Scientist: The target is a flavodoxin domain-containing protein from an unclassified Enterococcus.

Target sequence: MLIYDSKKGGTKEIVQLIADQLKQSVNIFPVDDVQLADHLSDAAQLVFCAPAYAGQLRKPARQFLKKYESAFKEKELYLVNTGIQFDQEKVDVQLENIFPKALYKHAKLTIFAGTITRLEKMNFFERMILKKIFKDENIPFDTHHPYKKINQENIQFLVDKLNSENVYSR

Starting binder: DPLAREVARLFAEADRSARSEADRRRLRGRVIRRLARPARRDIRRGDYASAAYLIGLALPHLDPEDSLYMIMALRAEEYDLDGDD

Folding the sequences together gives this model.
């Protein structure tokens, strides 16, 4: 079972990339899906994927993890973070701090998957700020296409673990 | 520009007052929110020239992490940032 939080669709796209590489068909739910709870009890494996900005998950993701912390501790758990981050040391700190401590310790694996940032869906003001980031990092700024910097090695490591621990939903 | 000079002073004061990198981020975050809050209001009202001006006052002082924080502050209802200071 893959659960995600996504505002503009970038994290949803990363979840789909992961799901497409799994040997078994998986159920995918946004955190606000009303049918999610009906399927959670039957799932043996959970993958939770959410974006972080400036060291914080979005409110829907934080509220979801608070609500389901106990249920998640009963499952084989994998945590996936997405976002814009250029410094591996900052990535490591972010992974340790954005999830509830109990879930981070319980998870079999926590990864940073990189980003799909939907520049074409951002407003003018968000683009102003991102343009400065991209200039400072010497990255071409093209608002007609998503910015993609995906950590393929981390995603492959997750996919390999999920495929080797093949557990059918009950 | 007197307001640009005041903004520069506020970021410099945050840096000088900080006792750690985490404290520096927190203090700079306060300055960012003081600009982002009126910019959000201007965007809601359709005063895009004023919003662009306020954001532009901050931009020269922002590193990439501060810049991501400002994007988060412009989306404050999603991140529970409103009203805290």
């Amino acid at each position: 079972m893959l659960i995600y939080d996504s505002k503009k669709g970038g994290t949803k796209e990363i979840v789909q990339l992961i799901a497409d590489q799994l040997k078994q068909s998986v159920n995918i739910f946004p955190v606000d899906d009303v049918q999610l709870a009906d399927h959670l009890s039957d799932a043996a494996q959970l993958v939770f994927c959410a974006p972080a900005y400036a060291g914080q998950l979005r409110k829907p993701a934080r509220q979801f993890l608070k609500k389901y912390e106990s249920a998640f501790k009963e499952k084989e758990l994998y945590l996936v973070n997405t976002g814009i981050q250029f410094d591996q040391e900052k990535v490591d700190v972010q992974l340790e701090n954005i999830f509830p401590k109990a879930l981070y310790k319980h998870a079999k694996l926590t990864i940073f998957a990189g980003t799909i940032t939907r520049l074409e869906k951002m407003n003018f003001f968000e683009r102003m700020i991102l343009k400065k980031i991209f200039k400072d990092e010497n990255i071409p700024f093209d608002t007609h296409h998503p910015y993609k910097k995906i950590n393929q090695e981390n995603i492959q490591f997750l996919v390999d673990k999920l495929n080797s621990e093949n557990v059918y939903s009950r | 520009d007197p307001l640009a000079r005041e903004v520069a002073r506020l970021f410099a004061e945050a840096d000088r007052s900080a006792r750690s990198e985490a404290d520096r981020r927190r203090l700079r975050g306060r300055v960012i929110r003081r600009l982002a809050r009126p910019a959000r209001r201007d965007i809601r009202r359709g005063d895009y020239a004023s919003a662009a001006y306020l954001i532009g006052l901050a931009l020269p002082h922002l590193d990439p992490e501060d810049s991501l924080y400002m994007i988060m502050a412009l989306r404050a209802e999603e991140y529970d940032l409103d009203g805290d200071d």

Colleague: All structures and binding effects here are model predictions, not experimental findings.

Scientist: What's the likely effect of M72R+D80G on the binder?

Colleague: A predicted gain in binding, so this variant becomes the incumbent. In helix 4, R72 keeps methionine's contacts with target Y53 and Q56 and adds a hydrogen bond to the target's A54 backbone. That may outweigh the loop's lost salt bridges from D80 to target K59 and R62, though neither replacement is tested alone.

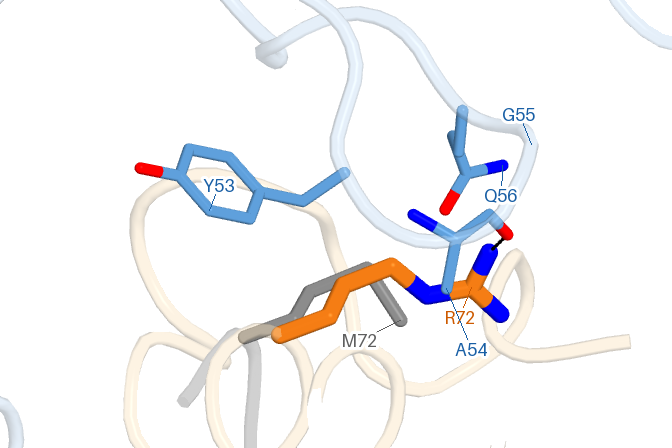
M72R beside target Y53, A54 and Q56, with the old side chain gray, the new one orange and target residues blue. In every panel, a dashed line is a polar contact in that particular model; the text counts only contacts that most of the models share.

Scientist: Weaker or stronger: the binder with Y69F+R72H?

Colleague: Neither, by prediction, so the incumbent stays. F69 touches target Y53 as well as A54, while H72 loses arginine's contacts. The binder settles differently, and new contacts with target V93 and N97 may compensate.

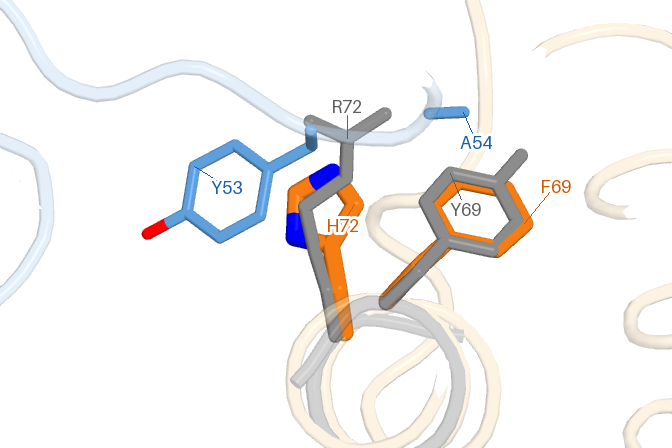
R72H+Y69F near target Y53 and A54, the old binder overlaid on the new pose.

Scientist: Does G83S do anything to binding at all?

Colleague: Not really, it's predicted to be neutral and isn't kept. Neither residue engages the target from this tail position.

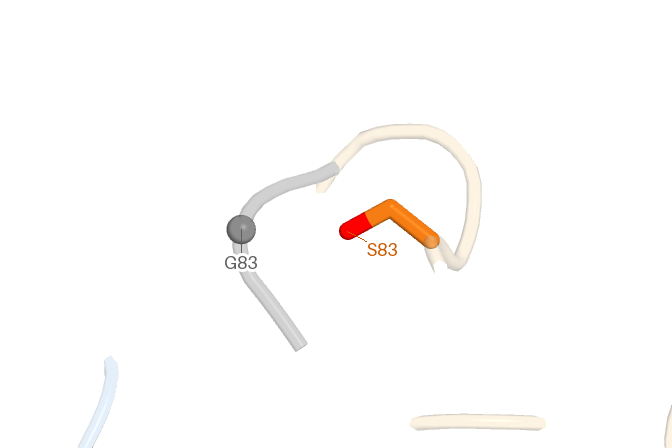
G83S, with no target residue close enough to draw.

Scientist: What's the likely effect of R25I+Y69M+R72A?

Colleague: A large loss is expected. I25 removes a positive charge near target K90, and both it and M69 touch target A54. But alanine at 72 gives up the backbone hydrogen bond and only grazes target Y53, a plausible cost.

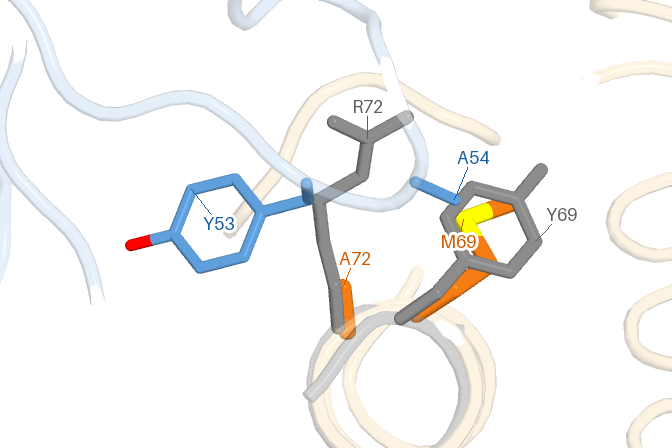
R72A+Y69M near target Y53 and A54.

Scientist: Weaker or stronger with A52R+I55A+E77D?

Colleague: Weaker, the predictions say. In helix 3, R52 reaches target F124, but shrinking I55 loses target I129, and binder Y48 and A51 come off target F125. Thinner hydrophobic packing may be responsible. Position 77 stays marginal with either acid.

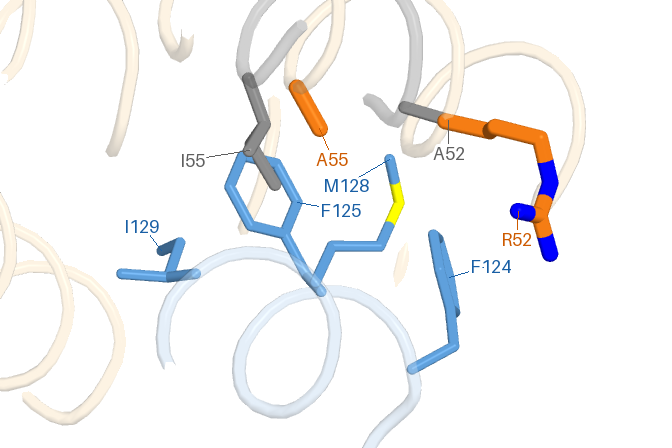
I55A+A52R beside target F124, F125, M128 and I129.

Scientist: Does P64T do anything to binding?

Colleague: Yes, it's predicted to strengthen it, and this becomes the incumbent. At the start of helix 4, proline simply rests against target E137. Threonine, which can donate hydrogen bonds, forms one to that glutamate and also touches target F86, probably explaining the gain.

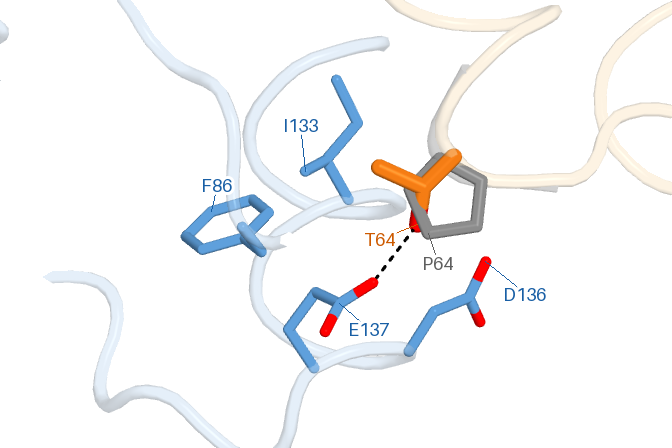
P64T with target F86, I133, D136 and E137.

Scientist: What should we expect from R72F+E78A+Y79D?

Colleague: A large loss in predicted binding. Binder E78 loses its salt bridges to target K7 and R58, and position 79 lets go of target Y53, Q56, L57 and R58. F72 retains only target Y53. The binder repositions, suggesting that this end of helix 4 anchors it.

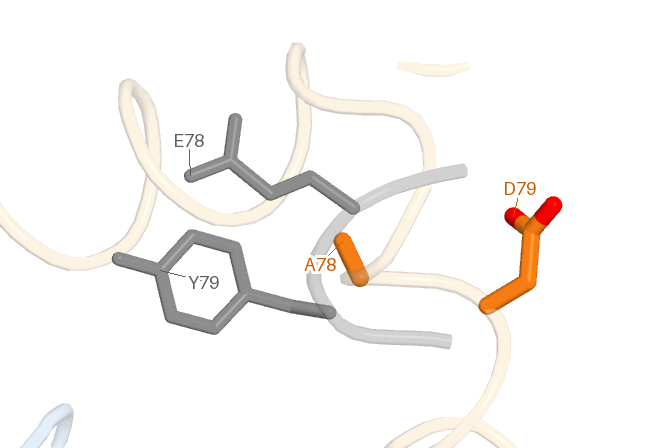
Y79D+E78A, the old binder overlaid on the new pose, with no target residue close enough to draw.

Scientist: Weaker or stronger with Y53R, on the binder's own Y53?

Colleague: Neither is predicted, and the incumbent stands. This helix 3 position makes no lasting contact with the target as tyrosine or arginine.

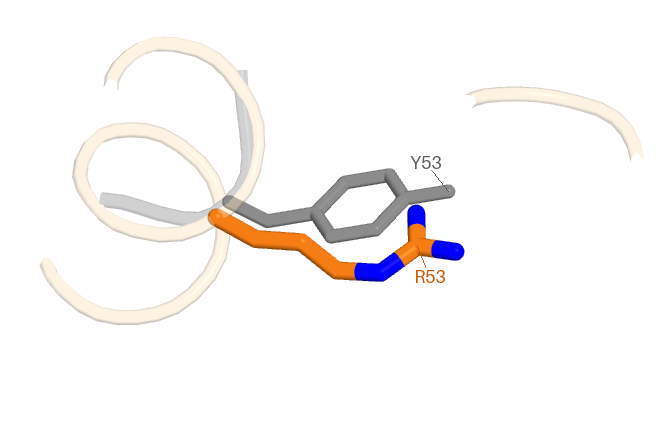
Binder Y53R, with no target residue close enough to draw.

Scientist: Does M70V affect binding at all?

Colleague: Yes, it's expected to weaken it. Both residues touch target I129, but binder L59 loses its contact there. Short, branched valine may fill the space less well than flexible methionine, and it is less suited to a helix.

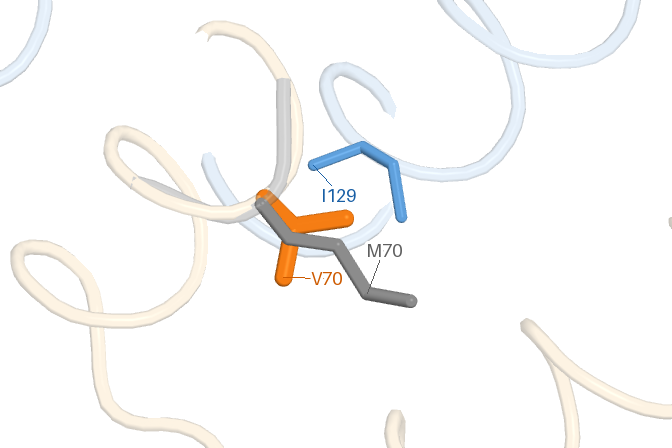
M70V beside target I129.

Scientist: What's the likely effect of R72Y+D82T?

Colleague: The model predicts much weaker binding. Y72 hydrogen-bonds to target Y53 but abandons A54 and Q56, while T82 loses the tail aspartate's hydrogen bond to target Q56. The binder moves, and its T64 separates from target E137. Either replacement could be responsible.

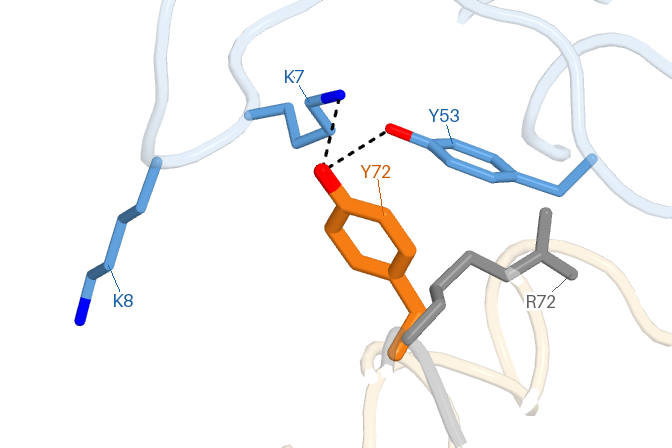
R72Y near target K7, K8 and Y53.

Scientist: Weaker or stronger: the binder with E65Q+E78W?

Colleague: Weaker, as modelled. Q65 keeps the hydrogen bond to target Q85, but without a charge it can't form the salt bridge to K90. Bulky W78 forfeits the bridges to target K7 and R58, and neighbouring binder Y79 loses much of its packing.

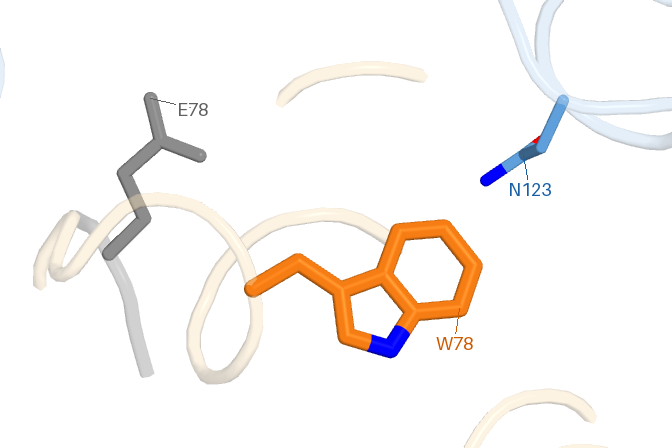
E78W with target N123, the old binder overlaid on the new pose.

Scientist: Does P60Q+R75E+Y79A do anything to binding?

Colleague: Yes, it's predicted to weaken it greatly. E75 turns a salt bridge with target E126 into likely repulsion, and A79 loses all of tyrosine's contacts. Position 60 is peripheral before and after, so those two are the likelier causes.

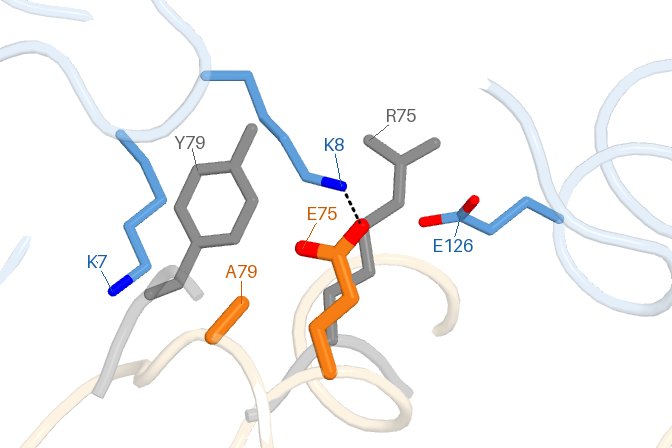
Y79A+R75E with target K7, K8 and E126.

Scientist: What's the likely effect of G29R+P38T+L81E?

Colleague: A gain is predicted, and all three pass into the new incumbent. Where glycine made no contact, R29 reaches from helix 2 to hydrogen-bond with the target's A54 backbone, as binder R72 does. T38 stays off the target and E81 only brushes target Q56. The new bond is suggestive, but effects on the binder's own fold could contribute.

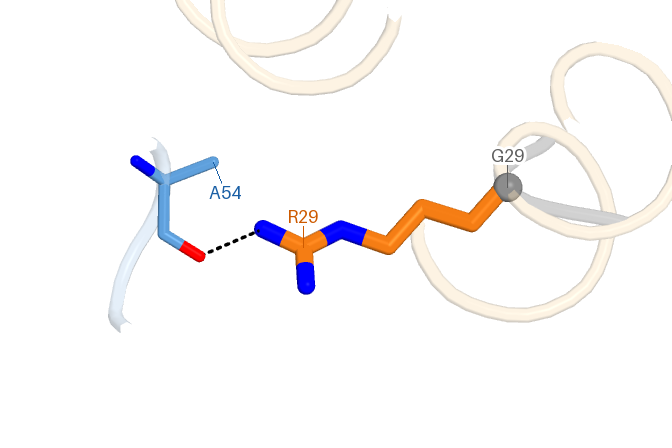
G29R beside target A54.

Scientist: Weaker or stronger with T64S+S67A+R75N?

Colleague: Neither, in the predictions, so the incumbent remains. Serine preserves threonine's contacts with target F86 and E137, and A67 still fits against target I133. N75 trades the salt bridge to target E126 for a hydrogen bond, suggesting that a neutral donor can serve there.

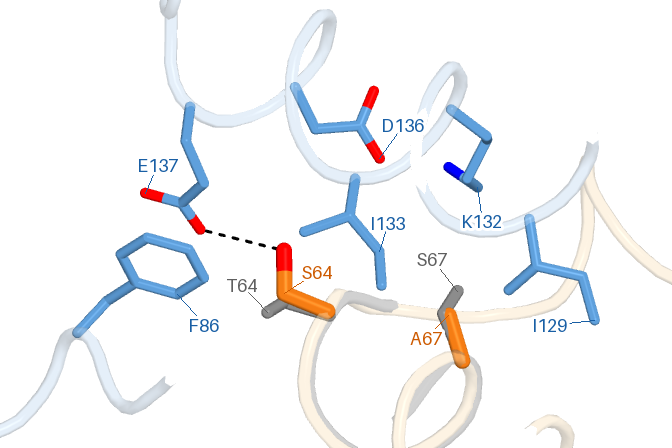
T64S+S67A with target F86, I133 and E137.

Scientist: Does Y48R+L59W+E78D change binding at all?

Colleague: Yes, the model has it weakening. R48 still touches target F125, but W59 loses leucine's contact with target I129. The shorter D78 bridges to target K7 and no longer to R58, so reach may matter alongside charge.

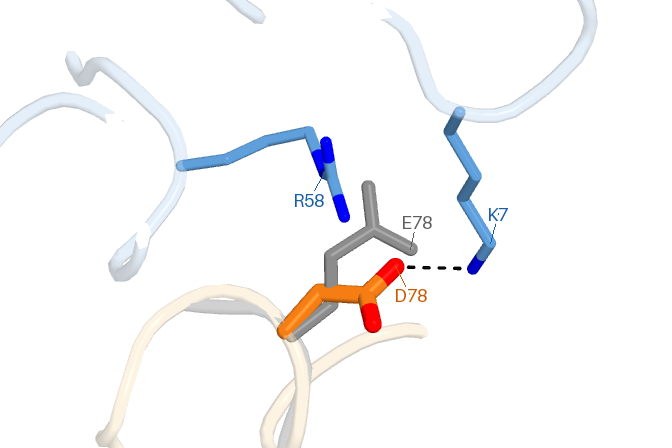
E78D with target K7 and R58.

Scientist: What's the likely effect of S67H?

Colleague: A large loss, as computed. Serine touches only target I133, whereas histidine also meets I129 and K132, and binder L62 loses its backbone hydrogen bond to target K132. The ring probably crowds a space that suits serine or alanine.

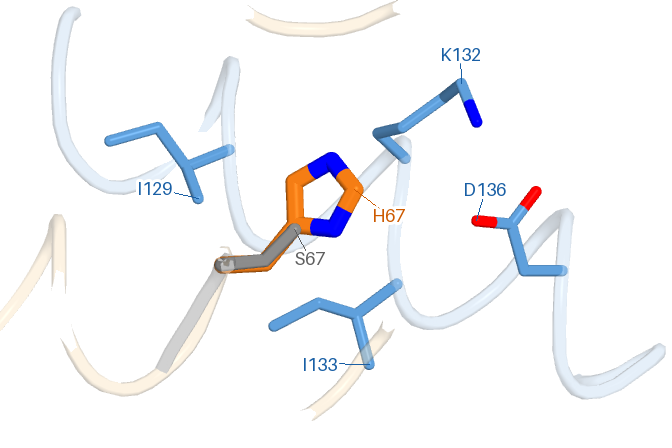
S67H among target I129, K132, I133 and D136.

Scientist: Weaker or stronger with G80E?

Colleague: Neither is expected, and it isn't kept. Like glycine, glutamate only skims target K59 and R62. Binder E81 gains a salt bridge to target R62 while binder E78 loses some contact with target R58, perhaps an even trade.

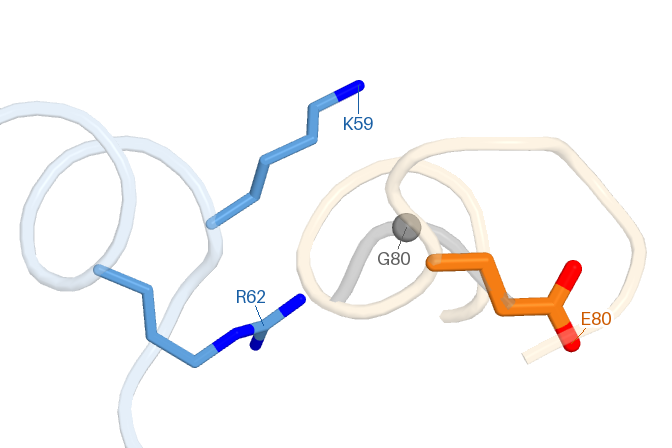
G80E near target K59 and R62.

Scientist: Which design comes out best overall?

Colleague: The one carrying G29R+P38T+P64T+M72R+D80G+L81E. It is predicted to bind far better than the start, with a confidently modelled interface.

Final binder: DPLAREVARLFAEADRSARSEADRRRLRRRVIRRLARTARRDIRRGDYASAAYLIGLALPHLDTEDSLYMIRALRAEEYGEDGDD

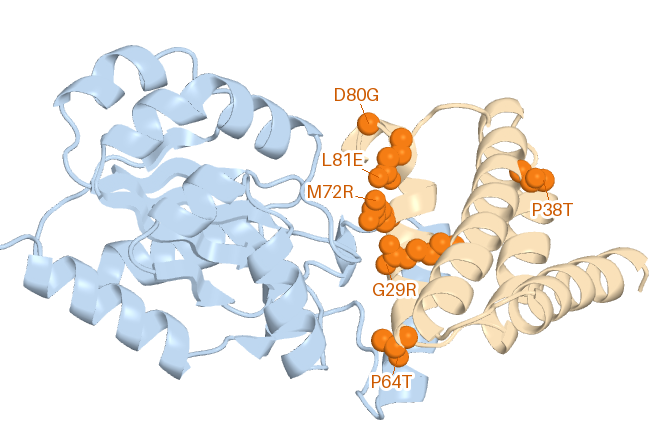
The final complex, target pale blue and binder pale orange, with side chains that differ from the start as orange spheres.

Scientist: What does this target want from a binder?

Colleague: The predictions favor hydrophobic side chains at binder 55, 59, 68, 70 and 71, covering the target's patch of F125, M128, I129 and I133, with a small residue at 67. They favor threonine or serine at 64 for target E137, and arginines at 29 and 72 for the target's A54 backbone, although one variant absorbs the loss of R72. Toward the end of helix 4, they favor a hydrogen-bond donor at 75 for target E126, glutamate at 78 for target K7 and R58, and tyrosine at 79 along target Q56 to R58.

The clearest things to avoid are histidine's bulk at 67 and valine at 70. Combined replacements also argue against shrinking I55, placing an acid at 75, or giving up E78 or Y79.